# A nanobody against a bacterial YdhG-like protein

The target was a bacterial protein containing a YdhG-like domain. Its binding site spanned several strands, the neighboring loops and a lysine on a helix.

Target sequence: MIDEKVDQLLQELQITNPERYELVQAARNAIYSVVPNATERVMYGGFMFSGDAQFCGVFAYREHVSVEFGRGCDLPDPRGVLEGSGKLRRHIRLVSIADITGKFLEQYVDAAYRNSKLT

Starting nanobody (VHH): QVQLVESGGGMVQPGGSLRLSCAASGFDFDEYEMAWVRRAPGKGPEWVSTIEHDGSETYYADSVKGRFTISRDNAKNTLYLQMNSLKPEDTALYYCARVRGLMSPESIDALAYWGQGTQVTVSS

The two are predicted to dock like this:
Amino acid sequence: MIDEKVDQLLQELQITNPERYELVQAARNAIYSVVPNATERVMYGGFMFSGDAQFCGVFAYREHVSVEFGRGCDLPDPRGVLEGSGKLRRHIRLVSIADITGKFLEQYVDAAYRNSKLT
Amino acid sequence: QVQLVESGGGMVQPGGSLRLSCAASGFDFDEYEMAWVRRAPGKGPEWVSTIEHDGSETYYADSVKGRFTISRDNAKNTLYLQMNSLKPEDTALYYCARVRGLMSPESIDALAYWGQGTQVTVSS
């Protein structure tokens, strides 16, 4: 059963920004394809995903969706798609569904998930 | 409705101290990182400090490290900024902001809601 706050945020997004809603759903589906048993909750204004620990989040902005990694600094970036200049955090910017495959989202999610288990 | 109300600004001499407060309402305060941002006269916004949703981690711009302390009281839905050893270059309008996502703490692009600000003036 999906958390009530997750359903509520999805419903609000579907009304207020349907194009971002579709991209959020596609990103969420990609994350669940990699980590089928992920726990999902609303936090920080978006969708946070956890195995034993948090490993990524999905956030809708006005003109894009961001998949964000709290310890993105620890991820190998062989495709050069990670953005962010801070000490720890990195993200992948998605502007269309094609970016999910084109920016190799599932590979980065898998790496973040495996890293989260080394705590 | 999201509402952020800053207070505690004023005039102080260099070396002085001020404590800013931000009262939050209209959202689940303890689910968000919160930040302080300032805008000096004639300049764009500058990130000052960010605090995790539970207060477990804090982040500071290099220009304020060691002088400013961010804190929060989730039971009172209030964010604070203790400012010590104030300098004339700290003169600015200070804003409380709600952070969206996990963007870099020094990035202002993740700041979705801002208050009206409280003026801090450090006069020589």
């Amino acid at each position: 059963m999906i958390d009530e706050k997750v359903d509520q945020l999805l419903q609000e997004l579907q009304i207020t920004n349907p194009e971002r809603y579709e991209l959020v759903q596609a990103a969420r589906n990609a994350i669940y394809s990699v980590v089928p048993n992920a726990t999902e909750r609303v936090m920080y204004g978006g969708f946070m995903f956890s195995g034993d620990a948090q490993f990524c989040g999905v956030f809708a902005y006005r003109e894009h969706v961001s998949v964000e990694f709290g310890r993105g600094c620890d991820l190998p970036d062989p495709r050069g798609v990670l953005e962010g200049s801070g000490k720890l955090r990195r993200h992948i910017r998605l502007v269309s569904i094609a970016d999910i495959t084109g920016k190799f989202l599932e590979q980065y999610v898998d790496a973040a998930y495996r890293n989260s288990k080394l705590t | 409705q999201v509402q952020l109300v800053e207070s505690g600004g004023g005039m102080v001499q260099p070396g002085g101290s001020l404590r800013l407060s931000c009262a939050a309402s209209g959202f689940d305060f303890d689910e968000y990182e919160m930040a302080w941002v300032r805008r000096a006269p004639g300049k764009g916004p500058e990130w000052v400090s960010t605090i995790e949703h539970d207060g477990s981690e804090t982040y500071y711009a290099d220009s304020v490290k060691g002088r400013f302390t961010i804190s929060r009281d989730n039971a009172k839905n209030t964010l604070y900024l203790q400012m010590n050893s104030l300098k004339p270059e700290d003169t600015a309008l200070y804003y409380c902001a709600r952070v969206r996502g996990l963007m870099s703490p020094e990035s202002i692009d993740a700041l979705a809601y801002w208050g009206q600000g409280t003026q801090v003036t450090v006069s020589s």

Numbering is sequential along each chain, with no antibody scheme applied. At the start, the binder's CDR1 and CDR2 loops met target K5, M43, Y44, G45 and R89, while CDR3 reached across Y44, M48, A60, Y61, E68, R89 and H91.

Every structure and effect described here came from computational prediction, not measurement. Each mutant carried one swap and was compared with the template, meaning the best design so far.

## The center of CDR3 and the flank of CDR2

With L102E in CDR3, the modelled interaction got weaker. The leucine had rested against target Y44, M48 and R89, with its backbone hydrogen-bonded to E68. The mutant could not be placed reliably on the target, so its contacts were unknown. A carboxylate was probably a poor match for a largely nonpolar patch beside an acidic residue. The template kept leucine.

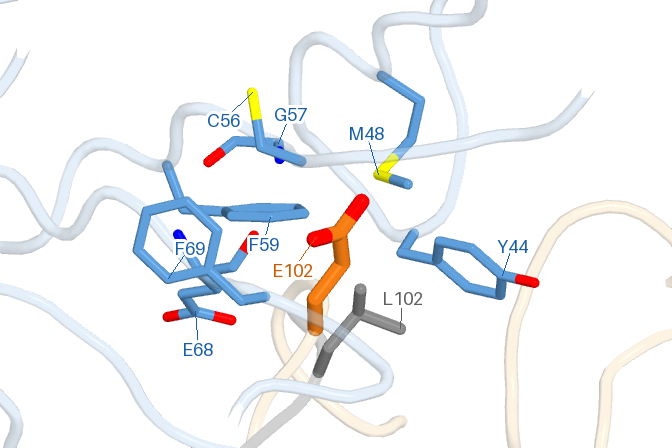
L102E laid onto the earlier design's pose, with the old side chain gray, the new one orange and target residues, including Y44, M48 and E68, blue. In every panel, a dashed line is a polar contact in that particular model; a bond that most other predictions lack is treated as absent in the text.

S104D, also in CDR3, sent computed binding sharply up, and this mutant became the template. Serine had only grazed target S85 and G86, whereas aspartate hydrogen-bonded to the G86 backbone. Carboxylates are good partners for the exposed backbone NH groups of glycine-rich loops, which may explain the gain.

Elsewhere, binder E31 settled against target M43, and binder K65 approached the similarly charged target K87. Binder D28 lost its salt bridge to target K5, and binder R100 its hydrogen bonds to A60 and Y61.

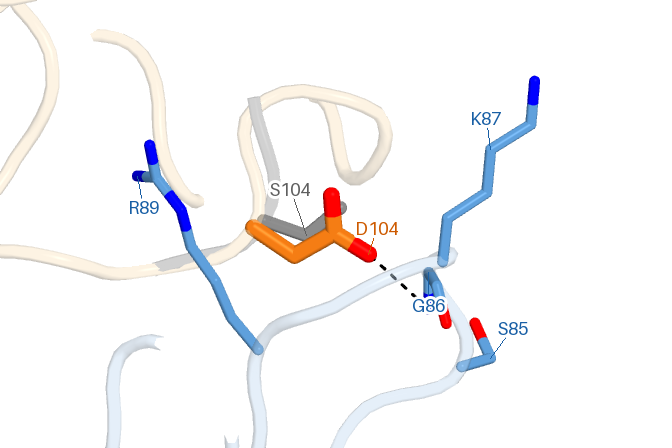
S104D beside target S85, G86, K87 and R89.

The CDR2 mutant H53V scored below the template and was dropped. Histidine had lain against target M43 and Y44 and hydrogen-bonded to Y44. Valine still touched both but lacked the bond, and binder E31 lost contact with M43. Either the missing bond or the poorer coverage of a short, branched side chain could have been responsible.

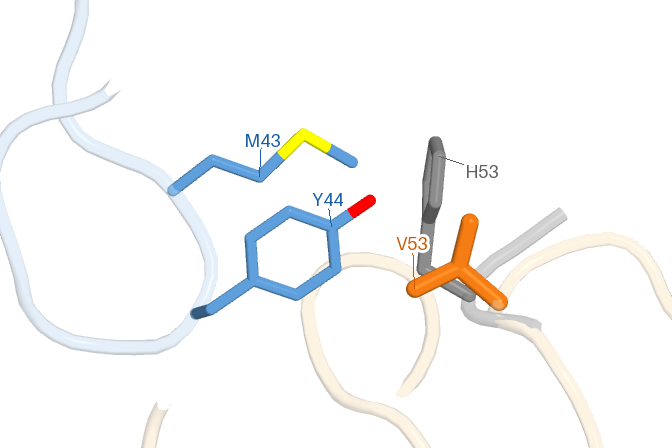
H53V with target M43 and Y44.

Back in CDR3, M103L made the modelled interaction stronger and was carried forward. In the template, methionine had touched target Y61 while its backbone bonded to E68 and R89. Leucine gave up the backbone bond to E68 but fitted against Y61, E68 and H91 together. Its less flexible side chain may have settled more readily on this surface.

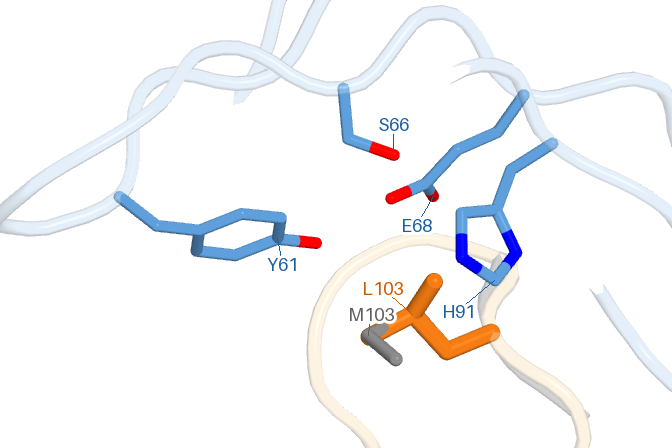
M103L among target Y61, S66, E68 and H91.

## Around target R89 and the G84–G86 loop

Computed binding went up with V99R, near the base of CDR3, and the swap joined the template. Valine had made no consistent target contact. Arginine sat near target R89, a pairing of positive charges that could not itself explain the gain.

The benefit may have been indirect, through loop shape or docking angle. Binder D28 regained its salt bridge to target K5, and binder R100 its hydrogen bonds to A60 and Y61. Meanwhile, binder K65 no longer lay near target K87, and binder E31 left M43.

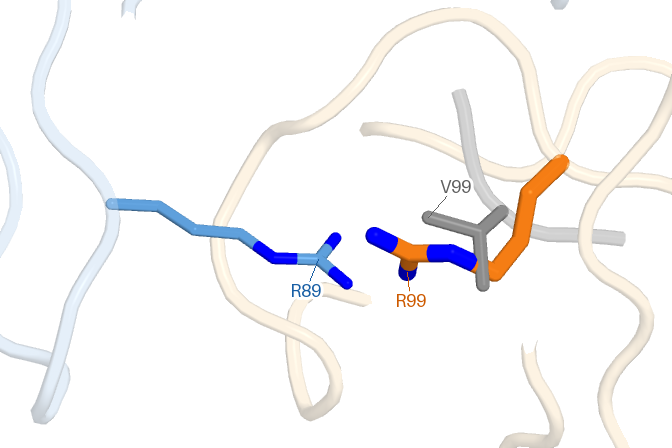
V99R and target R89.

E106G, further along CDR3, left computed binding essentially unchanged, and the template stayed. Glutamate had only brushed target G86, and glycine made no lasting contact. Binder L103 gained contact with target Y61, and binder D104 touched G84 and bonded to S85, without net benefit. Additional contacts did not necessarily mean a better design.

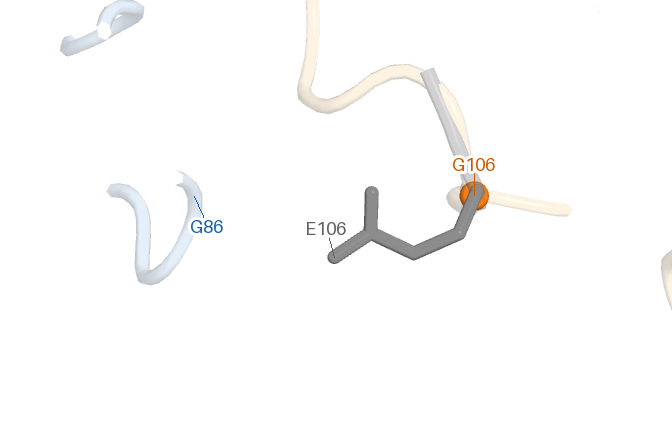
E106G near target G86.

The CDR3 mutant D104Y was predicted to bind far more weakly and was discarded. In this template, aspartate had hydrogen-bonded to the backbone of target S85 and G86. Tyrosine instead leaned on G84 and G86. Glycines offer a ring little side-chain surface, so that contact probably could not replace the polar anchoring.

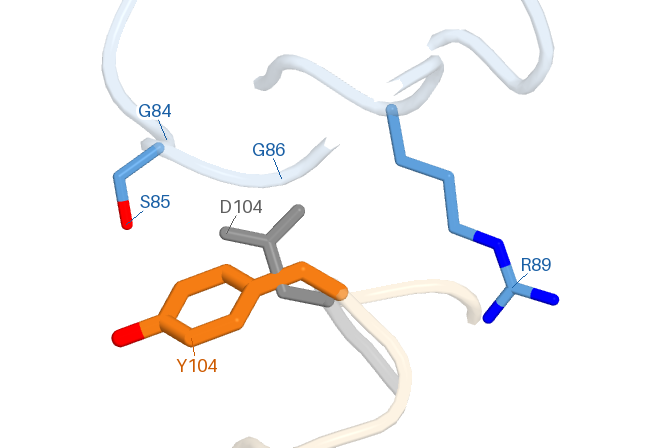
D104Y against target G84, S85, G86 and R89.

In CDR1, E33M scored far below the template, so glutamate stayed. Both side chains touched target Y44, but only glutamate formed a salt bridge with R89. Binder E52 also lost its bridge to R89, instead touching and hydrogen-bonding to Y44. Binder L102 gained contact with target F59, while binder R100 lost its backbone bond to Y61. Removing one charge seemed to undo the acidic cluster around R89.

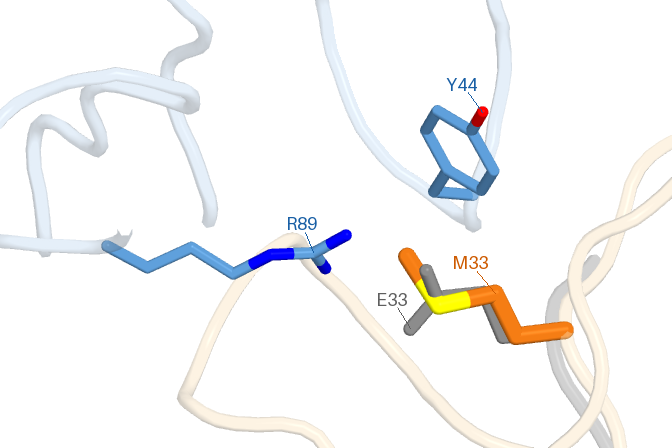
E33M with target Y44 and R89.

E106Y in CDR3 scored about level with the template and was not kept. Tyrosine formed a hydrogen bond to target S85, where glutamate had merely skimmed G86. Since glycine had also made little difference, this position probably lay at the rim, where a new bond must compete with water.

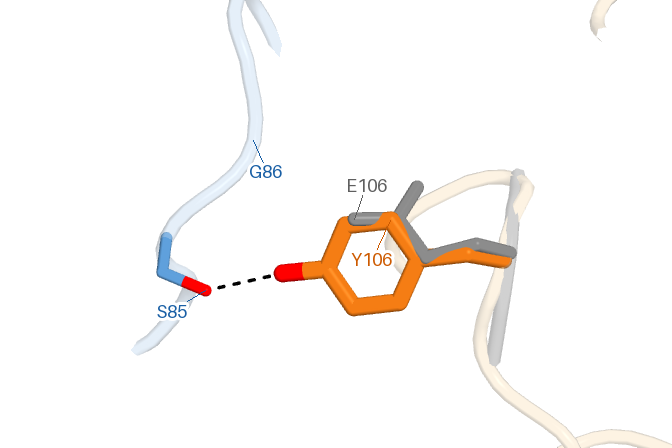
E106Y beside target S85 and G86.

## The aromatic surface at Y44 and Y61, and its surroundings

The CDR3 mutant R100H was predicted to bind more tightly and became the template. Histidine preserved the arginine's contacts: a hydrogen bond to the backbone of target A60, a bond from its own backbone to Y61, and packing against Y61. It also reached G45. The compact ring may have fitted this corner better, and removing a positive charge next to binder R99 may also have helped.

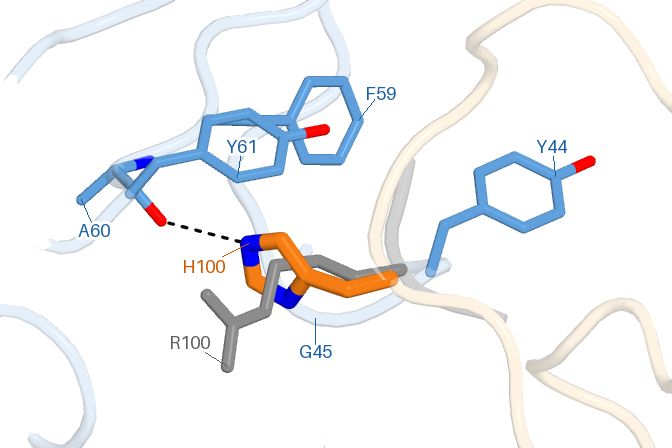
R100H among target Y44, G45, F59, A60 and Y61.

With D104W in CDR3, computed binding went down, and aspartate was retained. Tryptophan spread over target G84, S85 and G86 but lost the aspartate's hydrogen bonds to their loop's backbone. As with tyrosine, covering this loop appeared to be worth less than bonding to it.

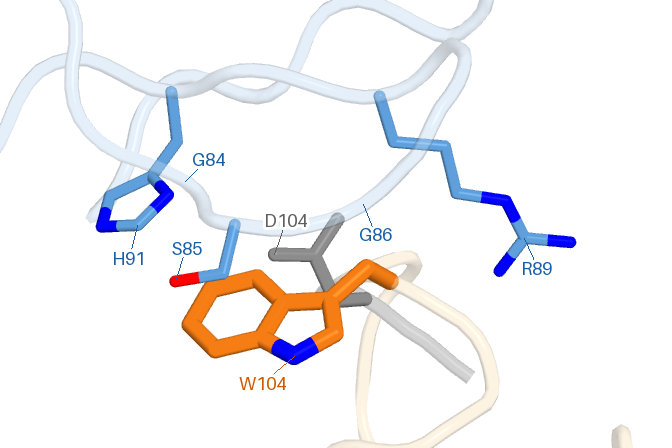
D104W alongside target G84, S85, G86, R89 and H91.

H53Y in CDR2 left the modelled interaction about as strong as before, so histidine remained. Tyrosine lay against target M43 and Y44 without the hydrogen bond to Y44. Valine had lost the same bond and scored below its template, so the comparison suggested that a flat ring mattered more here than the bond did.

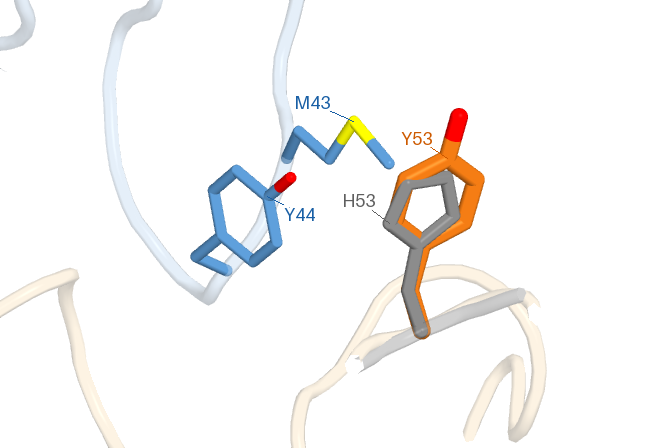
H53Y next to target M43 and Y44.

The modelled interaction got weaker with L102A in CDR3, and the mutant was set aside. Alanine kept the backbone bond to target E68 and added one to R89, but lost the leucine's packing against Y44 and M48. New contacts from binder E31 to target M43 and from binder D104 to G86 did not compensate. Together with L102E, this pointed to a need for nonpolar bulk.

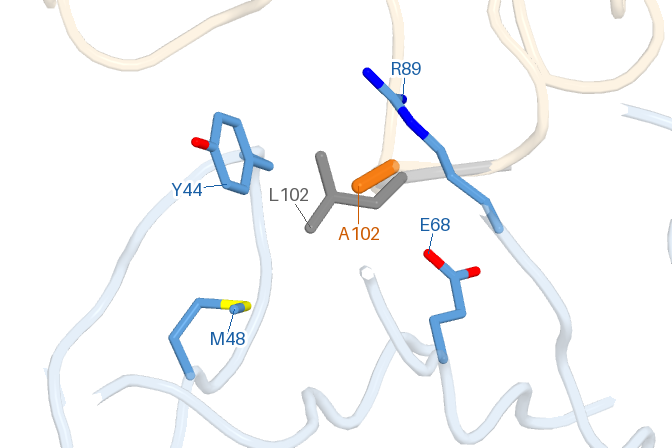
L102A with target Y44, M48, E68 and R89.

Y32F in CDR1 made no appreciable difference to computed binding, and the template was unchanged. Phenylalanine sat against target Y44 and G45 just as tyrosine had. The ring apparently supplied the contact, with little help from the hydroxyl.

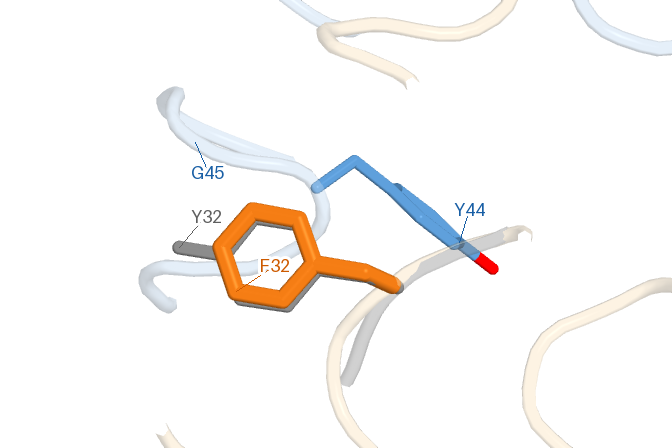
Y32F beside target Y44 and G45.

## The charged target residues E68 and R89

The CDR3 mutant L103Q scored on a par with the template, which kept leucine. Glutamine retained the packing against target E68 and H91 and the backbone bond to R89. It lost contact with Y61 but hydrogen-bonded to E68. On this partly polar surface, the new bond may have offset the lost packing.

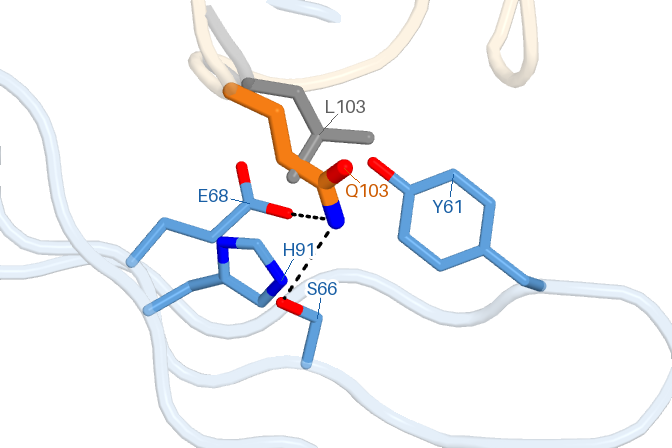
L103Q among target Y61, S66, E68 and H91.

The CDR1 swap E33M, now made in the template carrying H100, drove computed binding far down and was rejected. Methionine again kept contact with target Y44, while the salt bridges from binder positions 33 and 52 to R89 disappeared. As before, binder E52 turned to Y44 and binder L102 touched F59. This time binder D104 also lost its bond to the S85 backbone. A large loss in both templates supported the inference that pairing with R89 mattered.

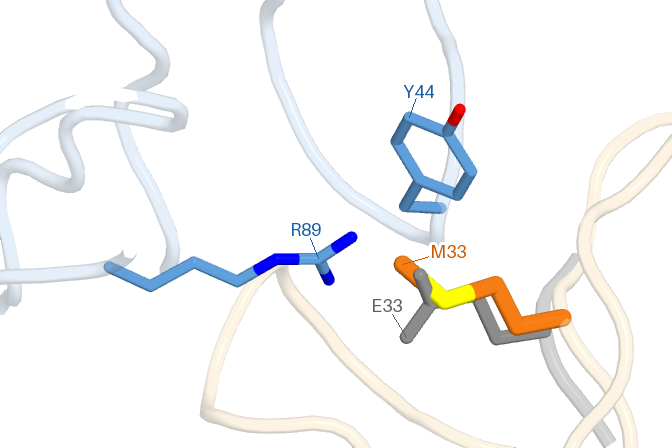
E33M shown with target Y44 and R89.

## The interface as a whole

The best design carried S104D/M103L/V99R/R100H. It scored far above the start, and its interface was predicted with confidence.

Final nanobody: QVQLVESGGGMVQPGGSLRLSCAASGFDFDEYEMAWVRRAPGKGPEWVSTIEHDGSETYYADSVKGRFTISRDNAKNTLYLQMNSLKPEDTALYYCARRHGLLDPESIDALAYWGQGTQVTVSS

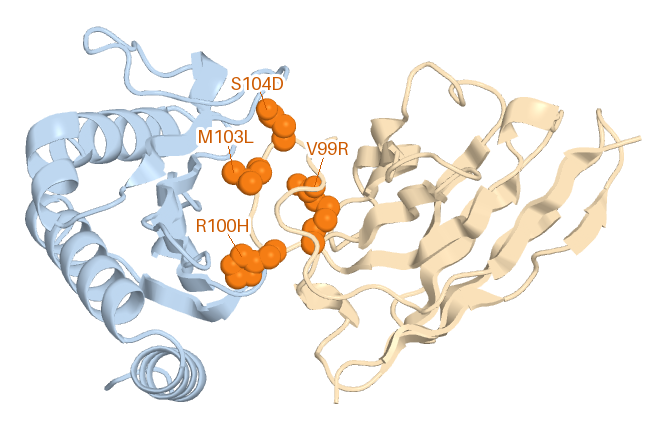
The whole final complex, with the target pale blue, the binder pale orange and the side chains that differ from the start as orange spheres.

The predictions favored acidic side chains in two places: binder E33, alongside E52, facing target R89, and binder D104 against the backbone of S85 and G86. They also favored a sizable nonpolar residue at binder position 102 against target Y44 and M48, an aromatic ring at 53 against M43 and Y44, and histidine over arginine at 100, beside G45 and Y61.

At binder position 103, leucine scored above methionine, and glutamine did about as well as leucine. Arginine was preferred to valine at 99, perhaps indirectly. Position 32 accepted either ring tried, and 106 tolerated very different side chains. Binder D28 and E31 paired with target K5, and the backbones of E31 and G101 bonded to that of Y44, but no swap tested these positions.

The changes to avoid, according to the predictions, were replacing the acid at binder position 33 with a nonpolar side chain, putting a bulky aromatic at 104, shrinking 102 or making it acidic, and trading the ring at 53 for a small branched side chain.